# Side-chain chemistry at a nanobody interface with a Geobacillus cytosolic protein

A surface that mixes charged, polar and aliphatic groups poses a difficult chemical problem. A binder must replace the water it strips from carboxylates and hydroxyls with suitable partners, while fitting closely against the hydrocarbon beside them. The site considered here, formed by helices and loops of a cytosolic protein from Geobacillus, is such a surface, and the binder is a nanobody. All structures and outcomes described are computed predictions of the interface, and none has been tested by experiment.

The target sequence, which may be one domain of the protein, is: MLEKRLCHSDPFRPPGEYLREYIQMIESYISTTTEEEAVYLYVQLESVTKVVQGLNKKSYRIGNRKLTTVDVSSIIRSKPKDKMHGMGKWMFMKNRRLGKFRGV

The starting nanobody is: QVQLVESGGGLVQAGGSLRLSCGASGTTSSIQEMGWYRQASGKQRELVASISSHGILGYADSVKGRFTISRDNAKNTVYLQMNSLKPEDTAVYYCKATAYFGEVREFYWGQGTQVTVSS

Co-folded model of the target and the binder:
Amino acid sequence: MLEKRLCHSDPFRPPGEYLREYIQMIESYISTTTEEEAVYLYVQLESVTKVVQGLNKKSYRIGNRKLTTVDVSSIIRSKPKDKMHGMGKWMFMKNRRLGKFRGV
Amino acid sequence: QVQLVESGGGLVQAGGSLRLSCGASGTTSSIQEMGWYRQASGKQRELVASISSHGILGYADSVKGRFTISRDNAKNTVYLQMNSLKPEDTAVYYCKATAYFGEVREFYWGQGTQVTVSS
């Protein structure tokens, strides 16, 4: 019981050494697919709407139409492909559960 | 464990059209993006167009409005429709697939197909 409580951690707020590793992962990430780019933007912006705006501004499309928040959220929620995707999905699910949006 | 086979290259006059095909076989359920790259003689390979598993399309600025990437979902085949071709589109065109096996990302390339646009 006590050990479970002491092991609780937030992957976005690690102690000293883990914070440095977290920052390094964000700063060194290179997206290689458009879906990796979408998730990476979400991790940075924490706003599906801002991700959609950024992708549409770069002229990404689905068929002949612009991307929507449903398109981007479905990508974020899909089975994680790498650690960045796992973080993005976790952030998305947490933010929906708490009803909070973390803009900076 | 993914094999890519390109077809449809050839010689065409400026202003003409070609359609390239890339068929994927093997463990195709692992593919998360397919696309076309091109390499002109003496230049670096560059992205032309891509299509993701959720259907996101991306194009190089130099081909927007002239080239269209599409996918046949039933056959794991992507196409590149190239219209209004210019001499500067002359290159070897390569199909690329990006696949994931767990968290291991793999890139697969076709052998390439020559596109030559004469003036």
């Amino acid at each position: 019981m006590l050990e479970k409580r002491l092991c609780h951690s937030d992957p976005f707020r690690p102690p000293g050494e883990y914070l440095r590793e977290y920052i390094q992962m964000i700063e060194s990430y290179i997206s290689t697919t458009t879906e990796e780019e979408a998730v990476y933007l979400y991790v940075q912006l924490e706003s599906v709407t801002k991700v959609v705006q950024g992708l549409n501004k770069k002229s990404y499309r689905i068929g002949n139409r612009k991307l929507t928040t449903v398109d981007v959220s479905s990508i974020i929620r899909s089975k994680p492909k790498d650690k960045m995707h796992g973080m993005g999905k976790w952030m998305f699910m947490k933010n929906r559960r708490l009803g909070k949006f973390r803009g900076v | 464990q993914v094999q890519l086979v390109e077809s449809g290259g050839g010689l065409v006059q400026a202003g003409g059209s070609l359609r390239l095909s890339c068929g994927a076989s093997g463990t195709t359920s692992s593919i998360q993006e397919m696309g076309w790259y091109r390499q002109a003689s003496g230049k670096q390979r560059e992205l032309v167009a891509s299509i993701s598993s959720h259907g996101i399309l991306g194009y190089a600025d130099s081909v927007k409005g002239r080239f269209t990437i599409s996918r046949d979902n039933a056959k794991n085949t992507v196409y590149l429709q190239m219209n209004s071709l210019k001499p500067e589109d002359t290159a070897v065109y390569y199909c690329k697939a990006t696949a994931y096996f767990g968290e291991v990302r793999e890139f697969y390339w076709g052998q390439g197909t020559q596109v030559t646009v004469s003036s």

Residues are numbered sequentially along each chain, not by an antibody scheme. Each mutant is made from the best design so far and compared with it.

1. L57P, in CDR2, makes predicted binding much weaker. The binder's L57 forms a main-chain hydrogen bond with the backbone of target R61 and rests against target G63, whereas the mutant cannot be placed reliably on the target. Proline lacks an amide hydrogen and restricts the backbone, so it probably disrupts this pairing.

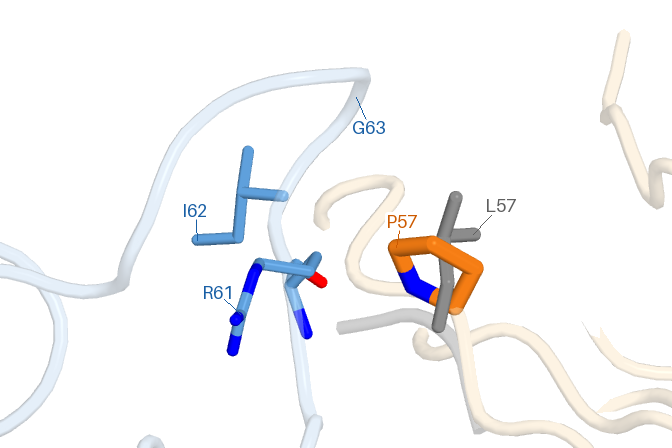
L57P overlaid on the earlier pose, with the old side chain in gray, the new one in orange and target R61, I62 and G63 in blue. Each close-up shows one of several predicted models, with close polar atoms joined by dashes; the text follows the consensus of the predictions, so the two can differ.

2. E33L, in CDR1, is predicted to be strongly deleterious. The glutamate lies against target T33 and hydrogen-bonds to both the backbone and the side chain of target T34. With leucine, no dependable binding mode emerges, plausibly because a hydrocarbon cannot satisfy these polar groups.

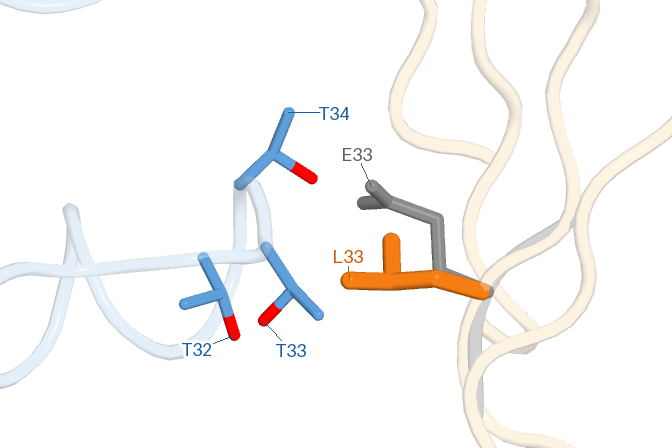
E33L superimposed on the earlier pose, beside target T32, T33 and T34.

3. R105F, in CDR3, comes out far behind in the prediction. The arginine forms a salt bridge with target E36 and both touches and hydrogen-bonds to target T32. Phenylalanine can supply neither polar interaction, which may be why the model leaves this mutant's position uncertain.

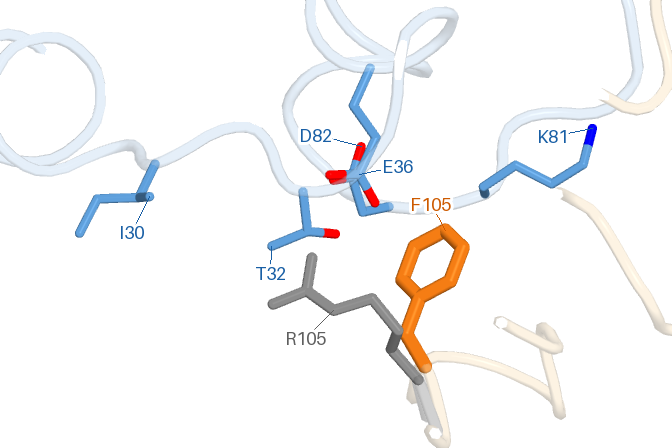
R105F placed on the earlier pose, with target I30, T32, E36, K81 and D82.

4. R105L also gives much weaker predicted binding. The leucine still lies against target T32, but the hydrogen bond and the salt bridge are gone. Nonpolar contact alone appears to be a poor replacement for the arginine.

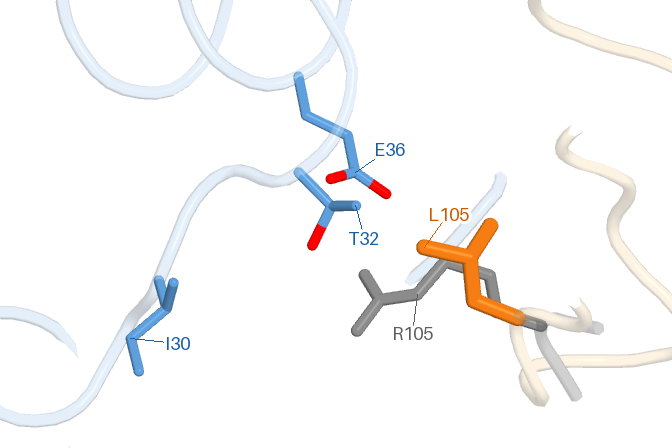
R105L near target I30, T32 and E36.

5. R105Y is predicted to be very harmful. The tyrosine contacts target C7, T32 and E36, hydrogen-bonds to that glutamate and pairs its backbone with that of target R5. The binder's Y100 gives up its hydrogen bond to target E36 for one to the backbone of target K81 and meets target C7, while binder E33 gains contact with target T34. These additions do not compensate. All three replacements for the arginine remove its positive charge, suggesting that the ion pair with target E36 matters.

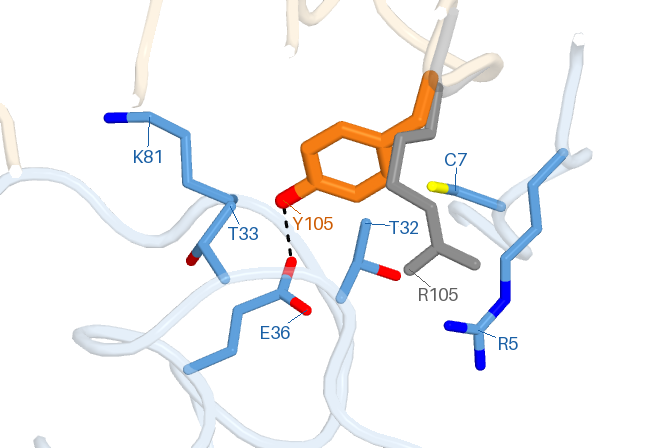
R105Y with the old binder overlaid on the new pose, among target R5, C7, T32, E36 and K81.

6. Y100D, in CDR3, weakens predicted binding sharply. The tyrosine hydrogen-bonds to target E36 and leans on target K81, and the aspartate mutant has no well-defined placement. Either the loss of the ring or the arrival of a negative charge near target E36 could be responsible, and this mutant alone cannot distinguish them.

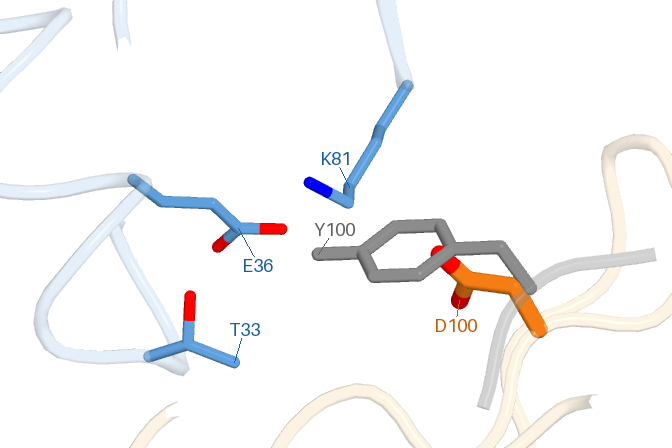
Y100D with target T33, E36 and K81.

7. I56H, in CDR2, falls far behind in the prediction. The isoleucine sits in a hydrophobic patch formed by target Y60, I62, L67 and I75. No convincing complex is obtained with histidine, whose flat, polar ring is probably ill suited to burial among these side chains.

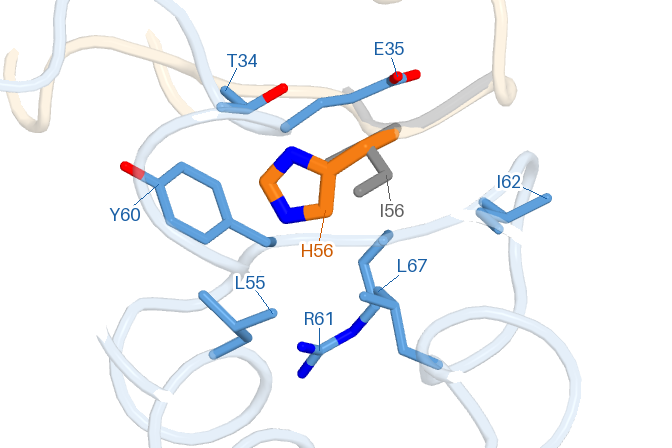
I56H overlaid on the earlier pose, with target residues including Y60, I62 and L67.

8. Y100A is predicted to be beneficial, and this mutant replaces the starting nanobody as the best design so far. The alanine makes no lasting contact with the target, and binder R105 loses its hydrogen bond to target T32. However, binder E103 now meets target D82, despite their like charges, and hydrogen-bonds to the backbone of target K83. Removing the ring may let CDR3 settle differently. Since the tyrosine is dispensable, the result for Y100D more likely reflects the added carboxylate.

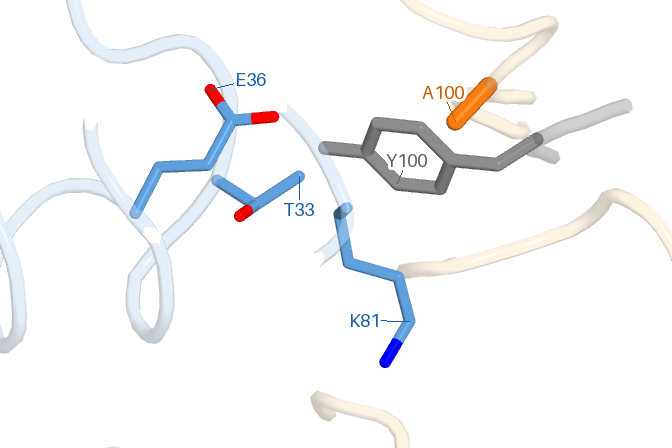
Y100A with target T33, E36 and K81.

9. E103L, in CDR3, leaves predicted binding much weaker than that of the Y100A design. Leucine keeps contact with target D82 and removes the clash of like charges, but it loses both the packing against target K83 and the hydrogen bond to that residue's backbone. These interactions seem to be worth more than the repulsion costs.

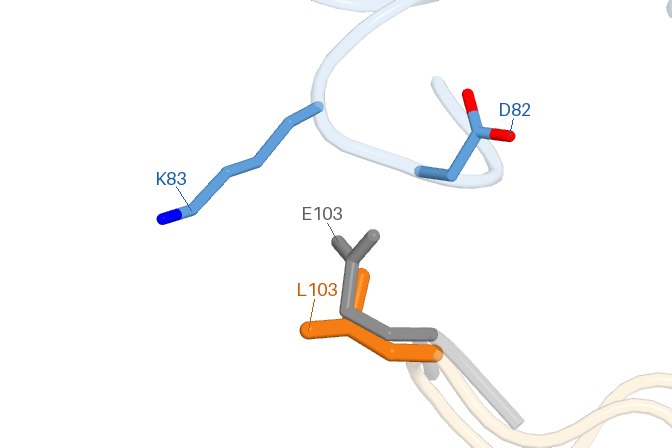
E103L beside target D82 and K83.

10. Q32S, in CDR1, is predicted to be deleterious. Both glutamine and serine lie against target K81, so the contacts do not explain the difference, although the shorter side chain may cover less of the lysine.

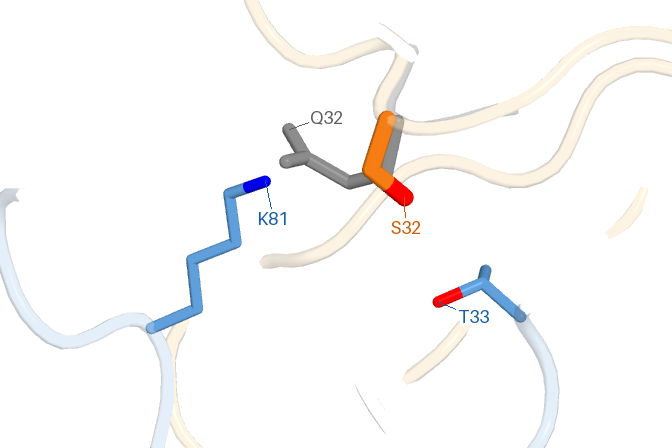
Q32S near target T33 and K81.

11. M34T, also in CDR1, is predicted to be neutral. Neither side chain engages the target consistently, which fits the lack of effect. The substitution is not carried forward.

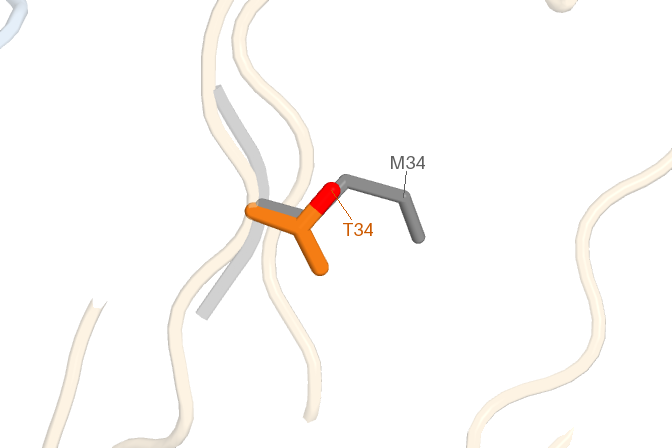
M34T, with no target residue near enough to be shown.

12. H54I, in CDR2, comes out behind in the prediction. Histidine contacts target E35 and I75 and hydrogen-bonds to the glutamate through both its backbone and its ring. Isoleucine preserves the packing and the backbone bond but cannot make the side-chain bond. The binder's neighbouring I56 also loses touch with target I62 and I75, so the cost may be partly polar and partly a matter of fit.

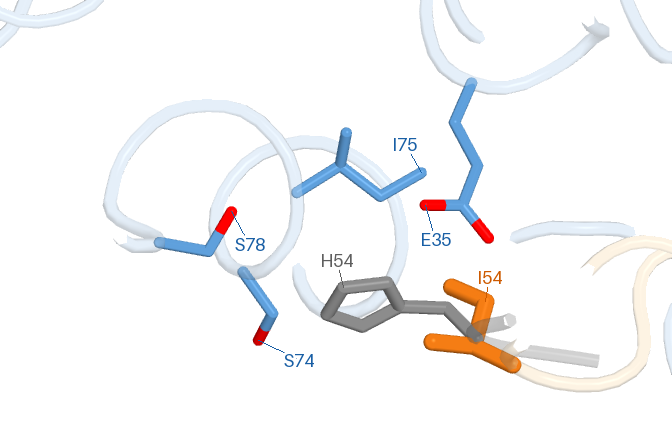
H54I with target E35, S74, I75 and S78.

13. S50Q, in CDR2, leaves predicted binding about the same. Serine only grazes target T34, whereas the longer glutamine rests against it. The closer contact brings no evident advantage, and the serine is retained.

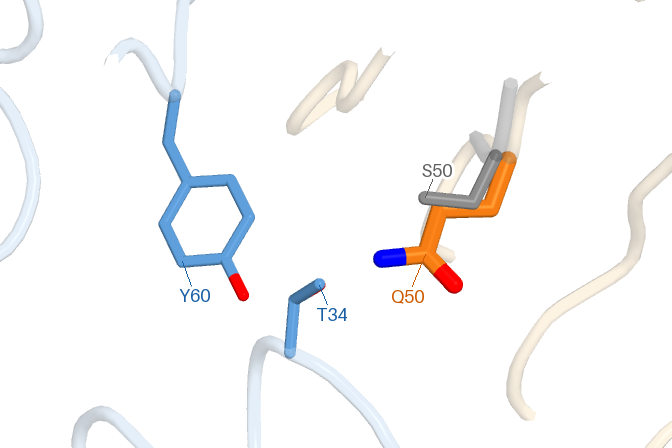
S50Q near target T34 and Y60.

14. H54Q is predicted to be strongly harmful. Glutamine keeps the backbone hydrogen bond and the contact with target E35 but, although polar, does not reproduce the ring's hydrogen bond. It also loses contact with target I75, and binder S53 loses its backbone bond to target E35. Taken with H54I, this suggests that histidine suits the position by combining a well-placed donor with a surface for packing.

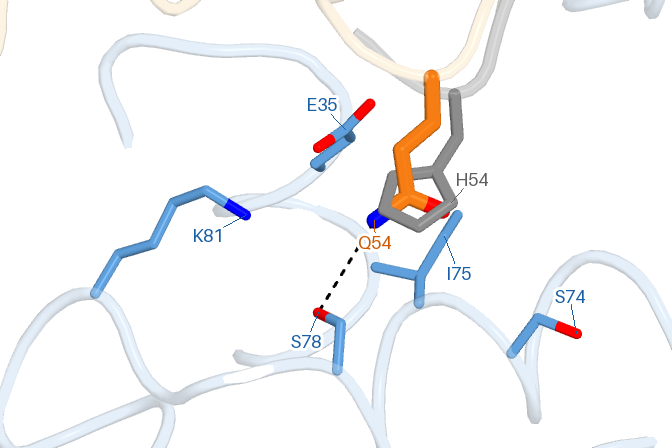
H54Q among target E35, S74, I75, S78 and K81.

15. With I56L, predicted binding is weaker. Leucine keeps contact with target Y60 and L67 but exchanges target I62 and I75 for the more polar T34 and E35. A new contact between binder framework residue K64 and target S59 does not make up for this. Because leucine and isoleucine are isomers, the patch appears to select for shape as well as hydrophobicity.

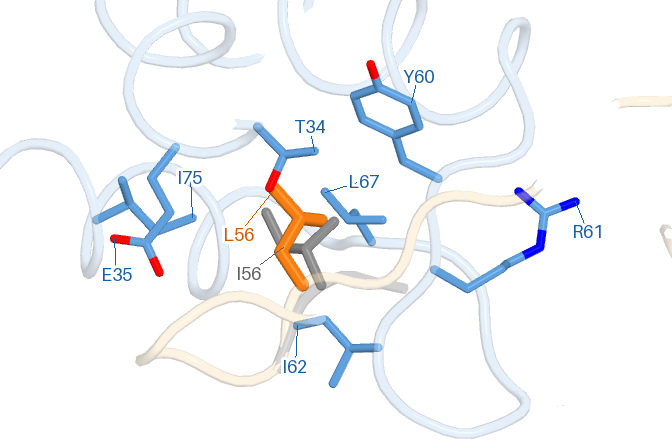
I56L with target T34, E35, Y60, I62, L67 and I75.

16. G102D, in CDR3, is harmful in the prediction. Both residues only brush target K81 and D82, so no change in contacts accounts for the result. The loop may need the flexibility of glycine, or another carboxylate may be unwelcome near binder E103 and target D82.

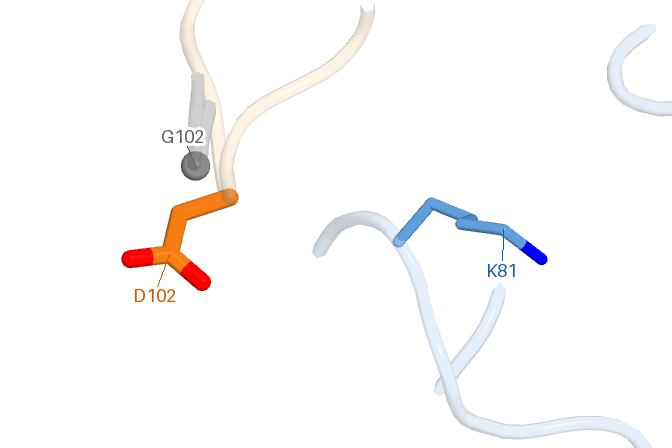
G102D beside target K81.

17. G58N, in CDR2, comes out ahead in the prediction and is kept alongside Y100A. Glycine scarcely reaches target Y60, while asparagine lies against it. The added side chain probably extends the interface at the edge of the hydrophobic patch.

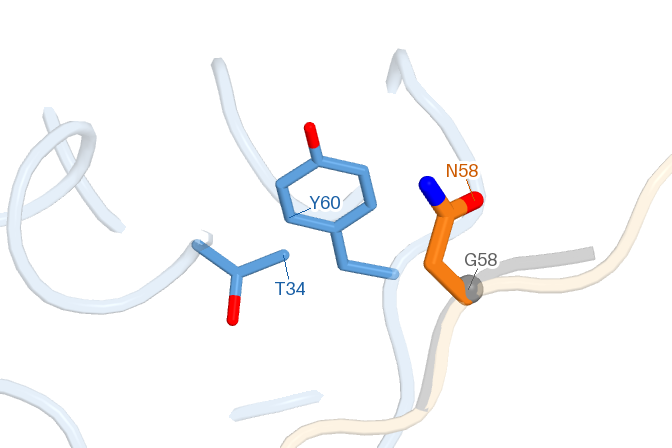
G58N near target T34 and Y60.

The best design overall carries G58N and Y100A. Its interface is modelled with confidence, and its predicted binding is much stronger than that of the starting nanobody.

Its sequence is: QVQLVESGGGLVQAGGSLRLSCGASGTTSSIQEMGWYRQASGKQRELVASISSHGILNYADSVKGRFTISRDNAKNTVYLQMNSLKPEDTAVYYCKATAAFGEVREFYWGQGTQVTVSS

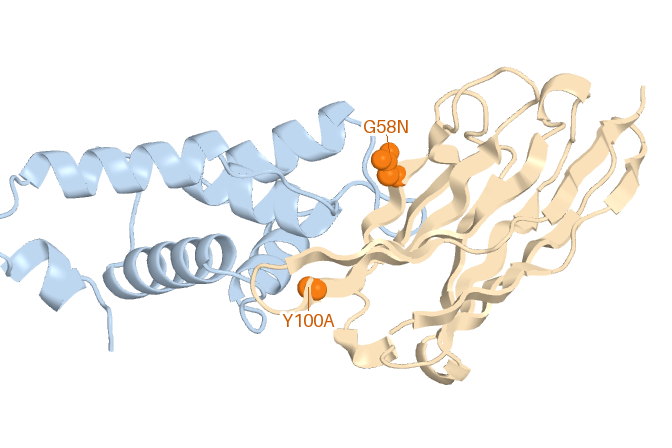
The whole final complex, with the target in pale blue, the binder in pale orange and the side chains changed by G58N and Y100A as orange spheres.

Against this target, the predictions favor a CDR2 that serves both the polar and the nonpolar parts of the site. Binder S52, S53 and H54 surround target E35 with hydrogen bonds, and histidine is preferred to isoleucine or glutamine at position 54. The patch of target Y60, I62, L67 and I75 takes isoleucine at binder position 56 more readily than leucine or histidine. Binder position 57 needs a backbone able to pair with target R61, which argues against proline, and asparagine at binder position 58 adds contact with target Y60.

In CDR1, the predictions favor glutamate at position 33, hydrogen-bonded to target T34, and glutamine over serine at position 32. In CDR3, they favor alanine at 100, glycine at 102, glutamate at 103 to reach the backbone of target K83, and arginine at 105, which in the final model forms salt bridges with target E36 and D82. Binder positions 34 and 50 tolerate the substitutions tried without gaining from them. The changes to avoid are aspartate at binder position 100 or 102, and hydrophobic or aromatic replacements for the charged side chains of binder E33, E103 and R105.